Mutations in a nanobody designed against ribosomal protein uS15

The starting design is a nanobody (VHH) with no reliably predicted position on its target, the small ribosomal subunit protein uS15 from Dehalococcoides mccartyi.

Starting design: QLQLQESGPGLVKPSETLSLTCTVSGGSISGGNYRWGWIRQPPGKGLEWIGHITVRGFTIYNPSLENRVTISVDTSKNQFSLKLSSVTAADTAVYYCARASLSIDGPPLYDYRGQGTLVTVSS

Target: MDKQEKSLIINEFKKSENDTGSTEVQVALLTARIHQLTTHMIANKHDFHTKRSLLTLVGRRRRLLSYMRNNNGAGYQELIANLGLRK

Here is the predicted structure of the unmutated complex.
Amino acid sequence: MDKQEKSLIINEFKKSENDTGSTEVQVALLTARIHQLTTHMIANKHDFHTKRSLLTLVGRRRRLLSYMRNNNGAGYQELIANLGLRK
Amino acid sequence: QLQLQESGPGLVKPSETLSLTCTVSGGSISGGNYRWGWIRQPPGKGLEWIGHITVRGFTIYNPSLENRVTISVDTSKNQFSLKLSSVTAADTAVYYCARASLSIDGPPLYDYRGQGTLVTVSS
Repeated sequence: MDKQEKSLIINEFKKSENDTGSTEVQVALLTARIHQLTTHMIANKHDFHTKRSLLTLVGRRRRLLSYMRNNNGAGYQELIANLGLRK
Repeated sequence: QLQLQESGPGLVKPSETLSLTCTVSGGSISGGNYRWGWIRQPPGKGLEWIGHITVRGFTIYNPSLENRVTISVDTSKNQFSLKLSSVTAADTAVYYCARASLSIDGPPLYDYRGQGTLVTVSS
């Protein structure tokens, strides 16, 4: 994911002008990267380095989503809707 | 039931922009936590995803195409669209629009797909 793509995601999900690290922004960036890596793995089934990276990112997103669900249930529901995530 | 239908030119000249629209009927694209996207199948090859978008505008593109692809949504028309710029013969394929979900811990799930439309890139 390049700088321009990251900037677009940050701008869409930021809570304030200076927000580059909120939970929503982090989850959005992880979601875009996870999908890109998943697509790469479908095309390159023997890339074990990508598989390791994917599992790490999925775990981090799960932890951030769990934190958000526990501390801001309405924000969690809005975020998963905006991202198109399903259980 | 929910139906997706592709529309657009079947023939595009090299270097021009391929433009397709997907019309959704039998349900609203604004309902649920879904993504709306495009998949293609070049002749004799497997399916290749292009990208998808939420109704709020959050896009995810295939990195191999991201410099040339734009996906947009028009909720008022219950439509979403694909533009692929600077096409070559390699972009000849059957193009499908689809509804998708991203899983928190699994691969993407596509539950509805259009019938597909052949787009040929040729002079």

Every structure and change in binding described here is computed, and none is confirmed by experiment. Residues are numbered sequentially along each chain, without an antibody scheme. Each candidate mutates the best design so far, in its framework or its binding loops (CDRs).

Candidate 1. Q: What does N33S do in CDR1? A: It comes out about level in the prediction. With either small polar side chain, the nanobody's placement is too uncertain to assign contacts. The starting design stays.

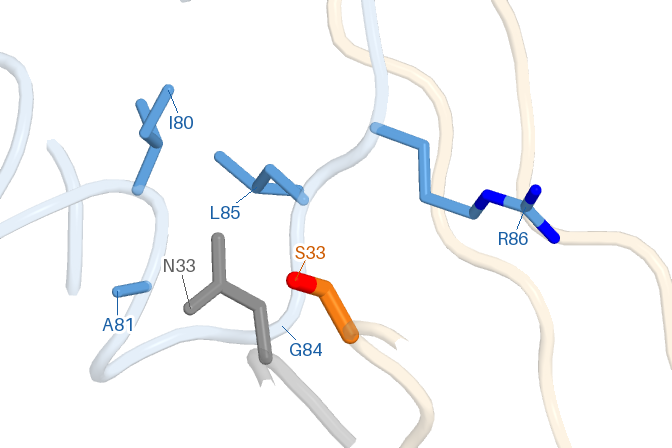
N33S is shown with the old side chain in gray, the new one in orange and target residues, including Ala81, Gly84 and Leu85, in blue. Throughout, dashed lines are the polar contacts of just the one model drawn; the text goes by what most predictions agree on, which may be fewer bonds.

Candidate 2. Q: How does L102D, in CDR3, fare? A: It comes out far ahead in the prediction and is kept. The nanobody now has a well-defined position. Its Asp102 forms a salt bridge with target Arg61, hydrogen bonds to target His35, rests against target Leu85 and pairs backbones with target Arg86. A carboxylate probably suits this basic, polar site because it accepts hydrogen bonds and offsets charge, which leucine's side chain cannot do.

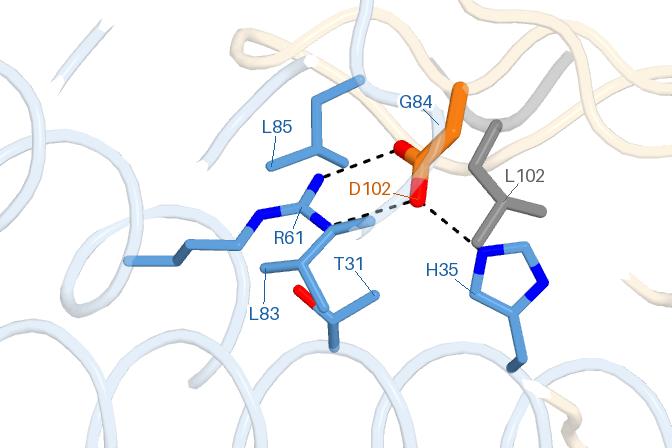
L102D is shown with target His35, Arg61 and Leu85.

Candidate 3. Q: What follows from R56K in CDR2? A: It is inferior by the score, so arginine stays. Binder Arg56 makes a salt bridge with target Glu78, lies against target Ala81 and Asn82, and hydrogen bonds to the latter. Lysine keeps only the packing against Asn82. Since the charge is unchanged, arginine's reach and broad hydrogen-bonding tip seem to matter.

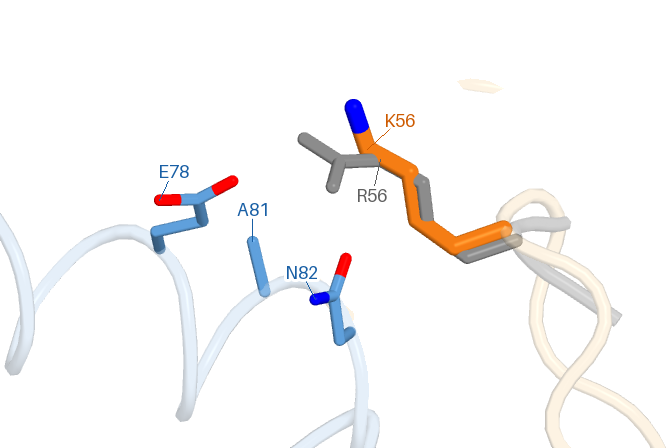
R56K is shown with target Glu78, Ala81 and Asn82.

Candidate 4. Q: What is the effect of N33E in CDR1? A: It is computed to be unfavorable and is dropped. Binder Asn33 fits against target Ala81 and Gly84 and hydrogen bonds to the backbone of target Leu85, whereas glutamate only grazes target Gly84 and Arg86. Binder Gly32 and Tyr34 also lose their hydrogen bonds to that arginine. A longer, charged side chain may fit poorly so close to the target's backbone.

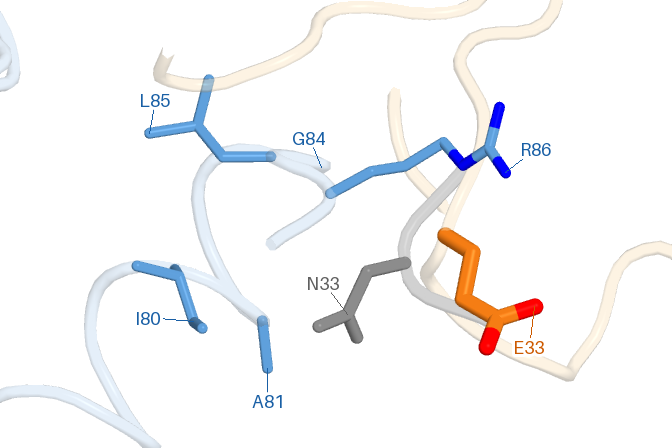
N33E is shown with target Ala81, Gly84, Leu85 and Arg86.

Candidate 5. Q: How does I60P + I104L + D105I, spanning CDR2 and CDR3, compare? A: It comes out behind in the prediction, and none of it is kept. Binder Ile60 lies against target Thr31, Ala32 and His35, while proline only just reaches Ala32. Binder Leu104 keeps the backbone bond to target Arg86 but trades target Arg62, Leu65 and Tyr76 for Leu85 and Lys87. Binder Ile105 gains a backbone hydrogen bond to target Arg62, which aspartate merely brushed. Lost packing at binder position 60 is a plausible cost, but the mutations are not separated here.

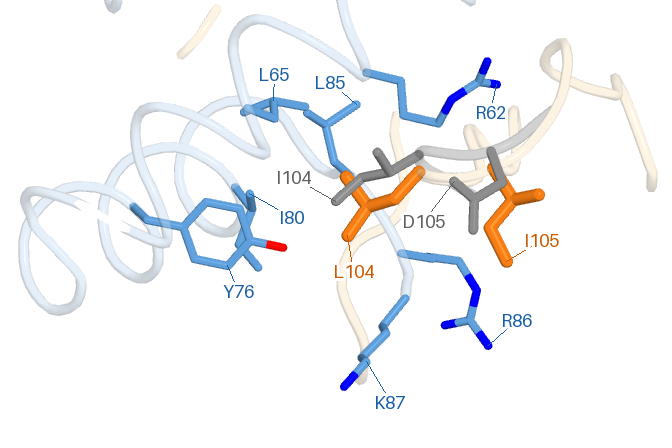
I104L + D105I is shown with target Arg62, Leu65, Tyr76, Leu85, Arg86 and Lys87.

Candidate 6. Q: What does D105E do in CDR3? A: It is superior by the score and is carried forward. Binder Asp105 only skims target Val58 and Arg62, whereas glutamate forms a salt bridge with target Lys87, probably thanks to its extra methylene. Next door, binder Ile104 gains packing against target Leu85 and loses its packing and backbone bond with target Arg86.

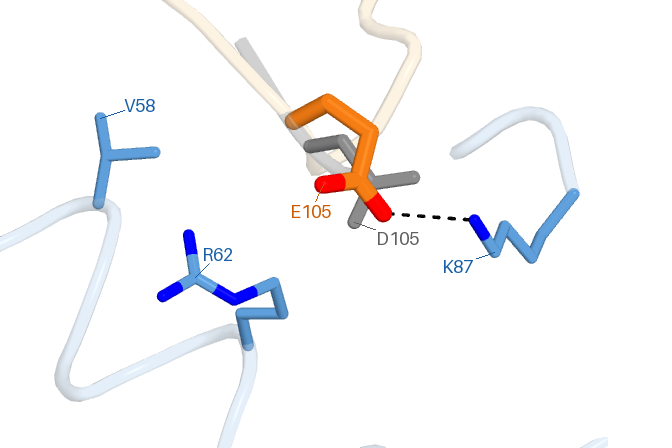
D105E is shown with target Val58, Arg62 and Lys87.

Candidate 7. Q: What happens with P108G in CDR3? A: It comes out far behind in the prediction, so proline stays. Binder Pro108 sits against Ile34 and Thr38 on a target helix, while glycine has only a faint contact with Thr38. Removing the ring probably costs both nonpolar surface and loop rigidity, and contacts at binder Ser103 and Ile104 shift too.

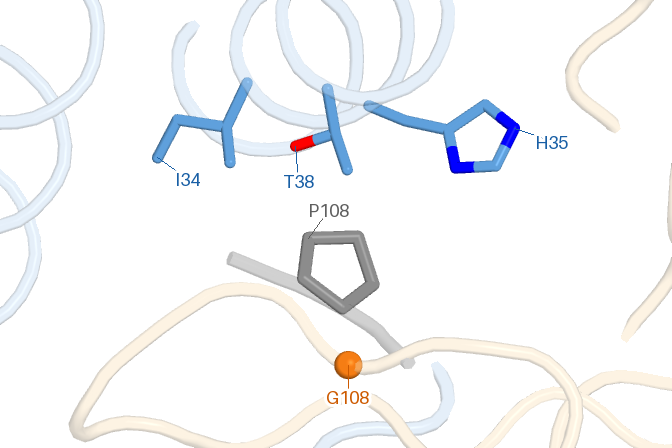
P108G is shown with target Ile34, His35 and Thr38.

Candidate 8. Q: How does Y34D + R35T + G57K, across CDR1 and CDR2, fare? A: It is computed to be favorable and becomes the best design so far. Binder Asp34 replaces tyrosine's hydrogen bond and packing with a salt bridge to the same target residue, Arg86. Binder Thr35 gives up arginine's hydrogen bond to the backbone of target Leu83 and makes only light contacts, but the change removes a positive charge near target Arg61. Binder position 57 has no lasting contact before or after. In the framework, Ile39 gains contact with target Thr39, and Leu47 with target Ile42 and Ala43. Relief of charge repulsion is plausible, though no single mutation can be credited.

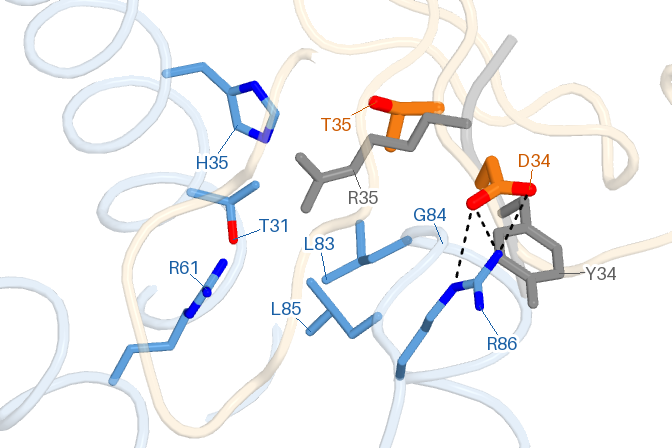
Y34D + R35T is shown with target His35, Arg61, Leu83 and Arg86.

Candidate 9. Q: What comes of I104D in CDR3? A: It is roughly tied by the score, and isoleucine stays. Binder Ile104 touches target Arg62, Leu65, Arg86 and Lys87 and pairs backbones with Arg86, while aspartate keeps only Arg62. The lost contacts do not explain the tie, although a negative charge among basic residues might compensate.

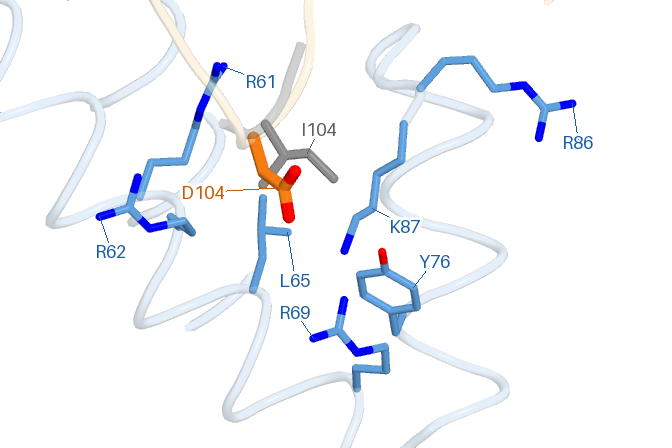
I104D is shown with target Arg62, Leu65, Arg86 and Lys87.

Candidate 10. Q: What does N33L + D102K + Y110E do in CDR1 and CDR3? A: It is far inferior by the score and is discarded. The nanobody can no longer be placed reliably. Leucine replaces the asparagine that bonds to target Leu85, lysine puts a positive charge where aspartate pairs with target Arg61, and glutamate replaces a tyrosine that bonds to target His35 and covers target Thr38 and Ile42. The charge reversal is a likely cause, but any of the three could contribute.

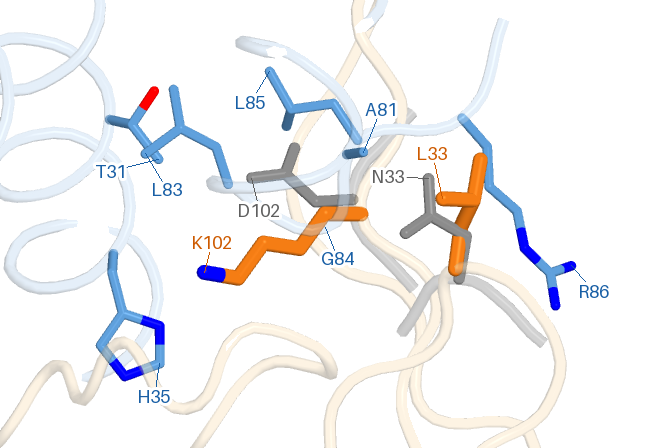
N33L + D102K is shown with target His35, Gly84, Leu85 and Arg86.

Candidate 11. Q: How does P108R, in CDR3, compare? A: It is computed to be strongly unfavorable and is not kept. Binder Pro108 now rests against target Ile34, His35 and Thr38, whereas arginine finds no stable partner. Framework packing against target Thr39, Ile42 and Ala43 also disappears, suggesting that the disturbance spreads beyond the loop.

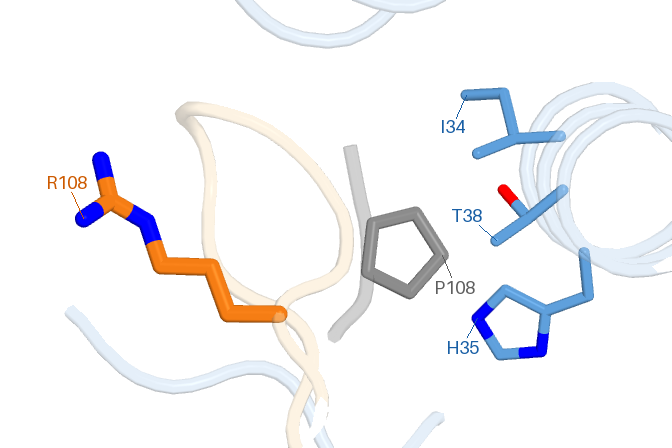
P108R is shown with target Ile34, His35 and Thr38.

Candidate 12. Q: What is the effect of P108L in CDR3? A: It comes out far behind in the prediction and is dropped. Leucine still meets target His35 and Thr38 but misses target Ile34, and the framework loses contact with target Thr39 and Ala43. Being nonpolar seems insufficient, which points to proline's shape or its constraint on the backbone.

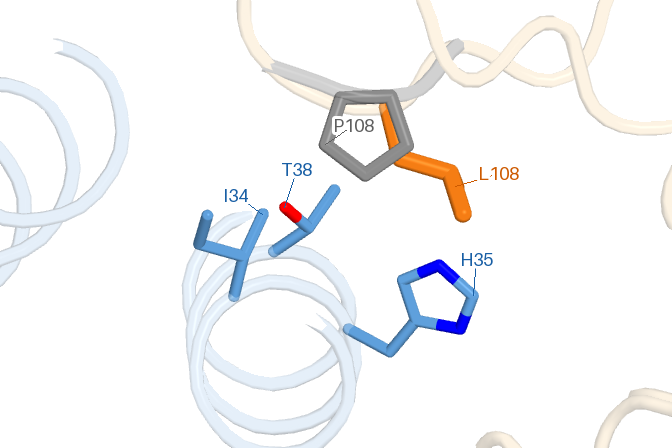
P108L is shown with target Ile34, His35 and Thr38.

Candidate 13. Q: What follows from T59K + S103D + P108Q in CDR2 and CDR3? A: The combination is far inferior by the score and is set aside. Binder Lys59 loses threonine's slight contact with target Glu12. Binder Asp103 gains a backbone hydrogen bond to target Arg61 and packing against target Arg86, both of which serine only brushed. Binder Gln108 keeps none of proline's helix contacts. Losing proline could account for the result, judging by the single mutations there, so the other two mutations cannot be assessed.

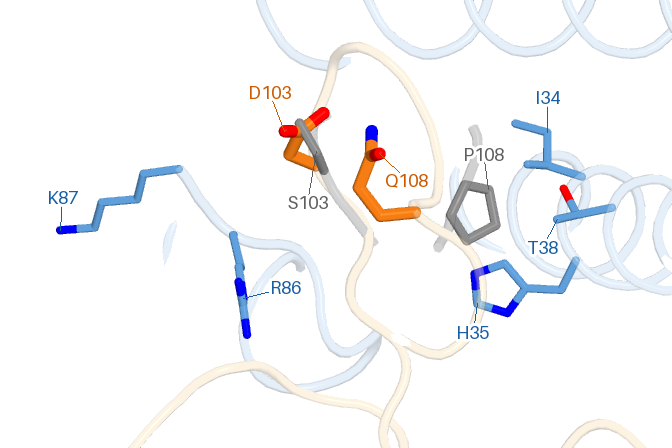
S103D + P108Q is shown with target Ile34, His35, Thr38 and Arg86.

Candidate 14. Q: How does D34Y + D102L + P108G, in CDR1 and CDR3, fare? A: It is computed to be strongly unfavorable, and the best design so far stands. Binder Tyr34 lies against target Arg86 in place of the salt bridge. Binder Leu102 keeps the backbone pairing with that arginine but loses the bonds to target His35 and Arg61, and binder Gly108 makes no persistent contact. The earlier single mutations point to positions 102 and 108 as the likely costs.

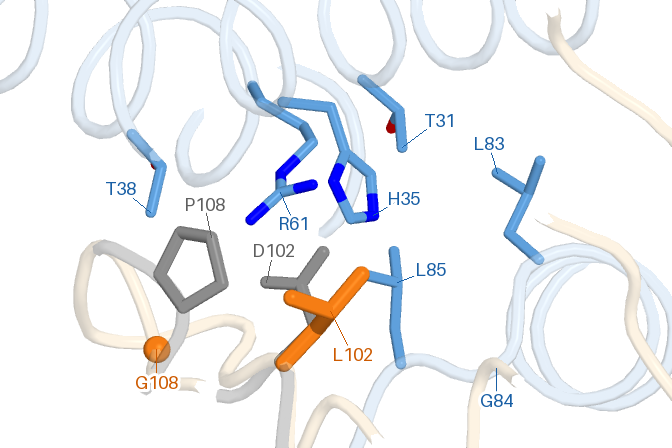
D102L + P108G is shown with target His35, Thr38, Arg61 and Leu85.

Candidate 15. Q: What does D34Y do in CDR1? A: It comes out ahead in the prediction and is kept. The restored tyrosine hydrogen bonds to target Arg86 and lies against it, which seems to suit that residue better than aspartate's salt bridge. Binder Ile104 also gains contact with target Leu85 while losing its backbone bond to target Arg86. By inference, the gain in candidate 8 comes from R35T, G57K or both, despite Y34D.

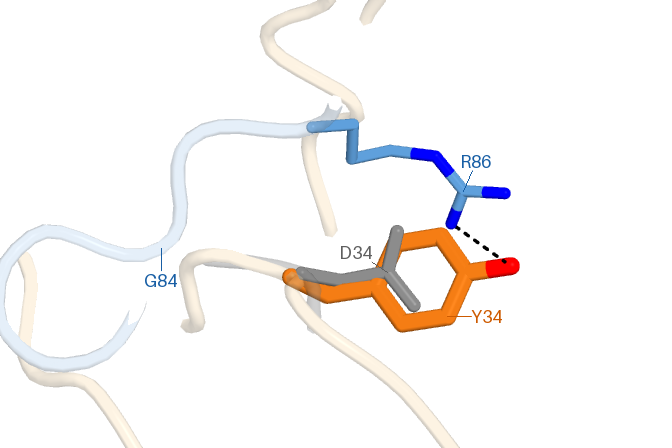
D34Y is shown with target Gly84 and Arg86.

Candidate 16. Q: What happens with T59N in CDR2? A: It is computed to be about neutral, so threonine stays. Binder Thr59 now hydrogen bonds to target Glu12, while asparagine only grazes target Glu12 and Phe13. That hydrogen bond apparently contributes little.

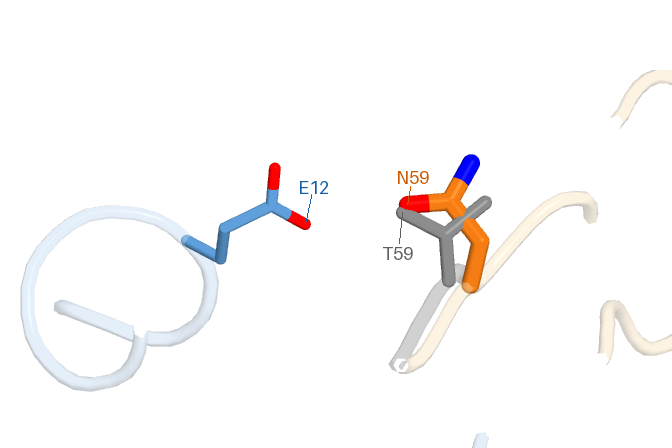
T59N is shown with target Glu12.

Candidate 17. Q: How does I104L, in CDR3, compare? A: It comes out about even in the prediction, and isoleucine stays. Leucine keeps the packing against target Leu85, loses that against target Leu65 and Arg86, and meets target Arg62 through a backbone hydrogen bond instead of packing. Binder Ser103 gains a backbone bond to target Arg61, while binder Asn33 and Asp102 lose bonds to the target's backbone. These changes may roughly cancel.

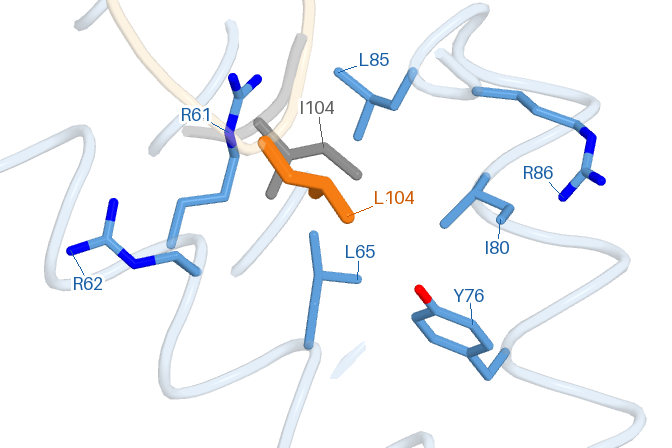
I104L is shown with target Arg61, Arg62, Leu65, Leu85 and Arg86.

The best design overall is candidate 15, which carries R35T + G57K + L102D + D105E and comes out far ahead of the start in the prediction, with a confidently modelled interface.

Final design: QLQLQESGPGLVKPSETLSLTCTVSGGSISGGNYTWGWIRQPPGKGLEWIGHITVRKFTIYNPSLENRVTISVDTSKNQFSLKLSSVTAADTAVYYCARASDSIEGPPLYDYRGQGTLVTVSS

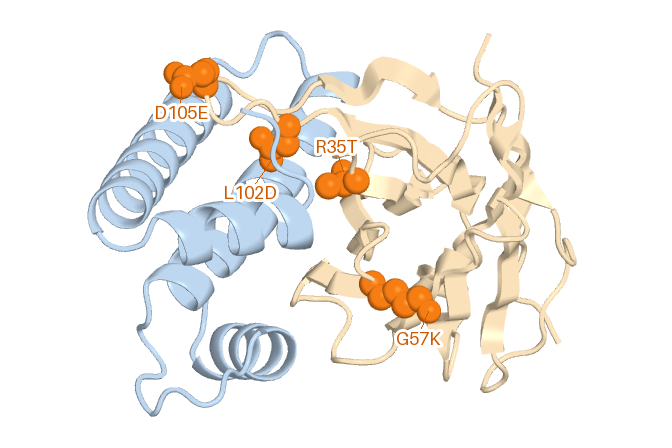
The final complex is shown with the target in pale blue, the binder in pale orange and the side chains that differ from the start as orange spheres.

Against this target, the predictions most strongly favor two CDR3 residues: aspartate at 102, facing target His35 and Arg61, and proline at 108, against target Ile34, His35 and Thr38. They also prefer binder Arg56 to lysine beside target Glu78 and Asn82, binder Tyr34 to aspartate at target Arg86, and binder Asn33 to glutamate along the target's C-terminal loop. Binder Glu105 is preferred to aspartate, although its salt bridge is not among the final contacts.

Binder Tyr110, Ile60 and the framework's Ile39, Leu47 and Trp49 supply aromatic and nonpolar packing along the target helix bearing His35, though none is tested alone. Binder positions 59 and 104 tolerate the single mutations tried. The predictions argue against replacing binder Pro108 or putting leucine at 102 and, more tentatively, against positive charge at binder positions 35 and 102, near target Arg61.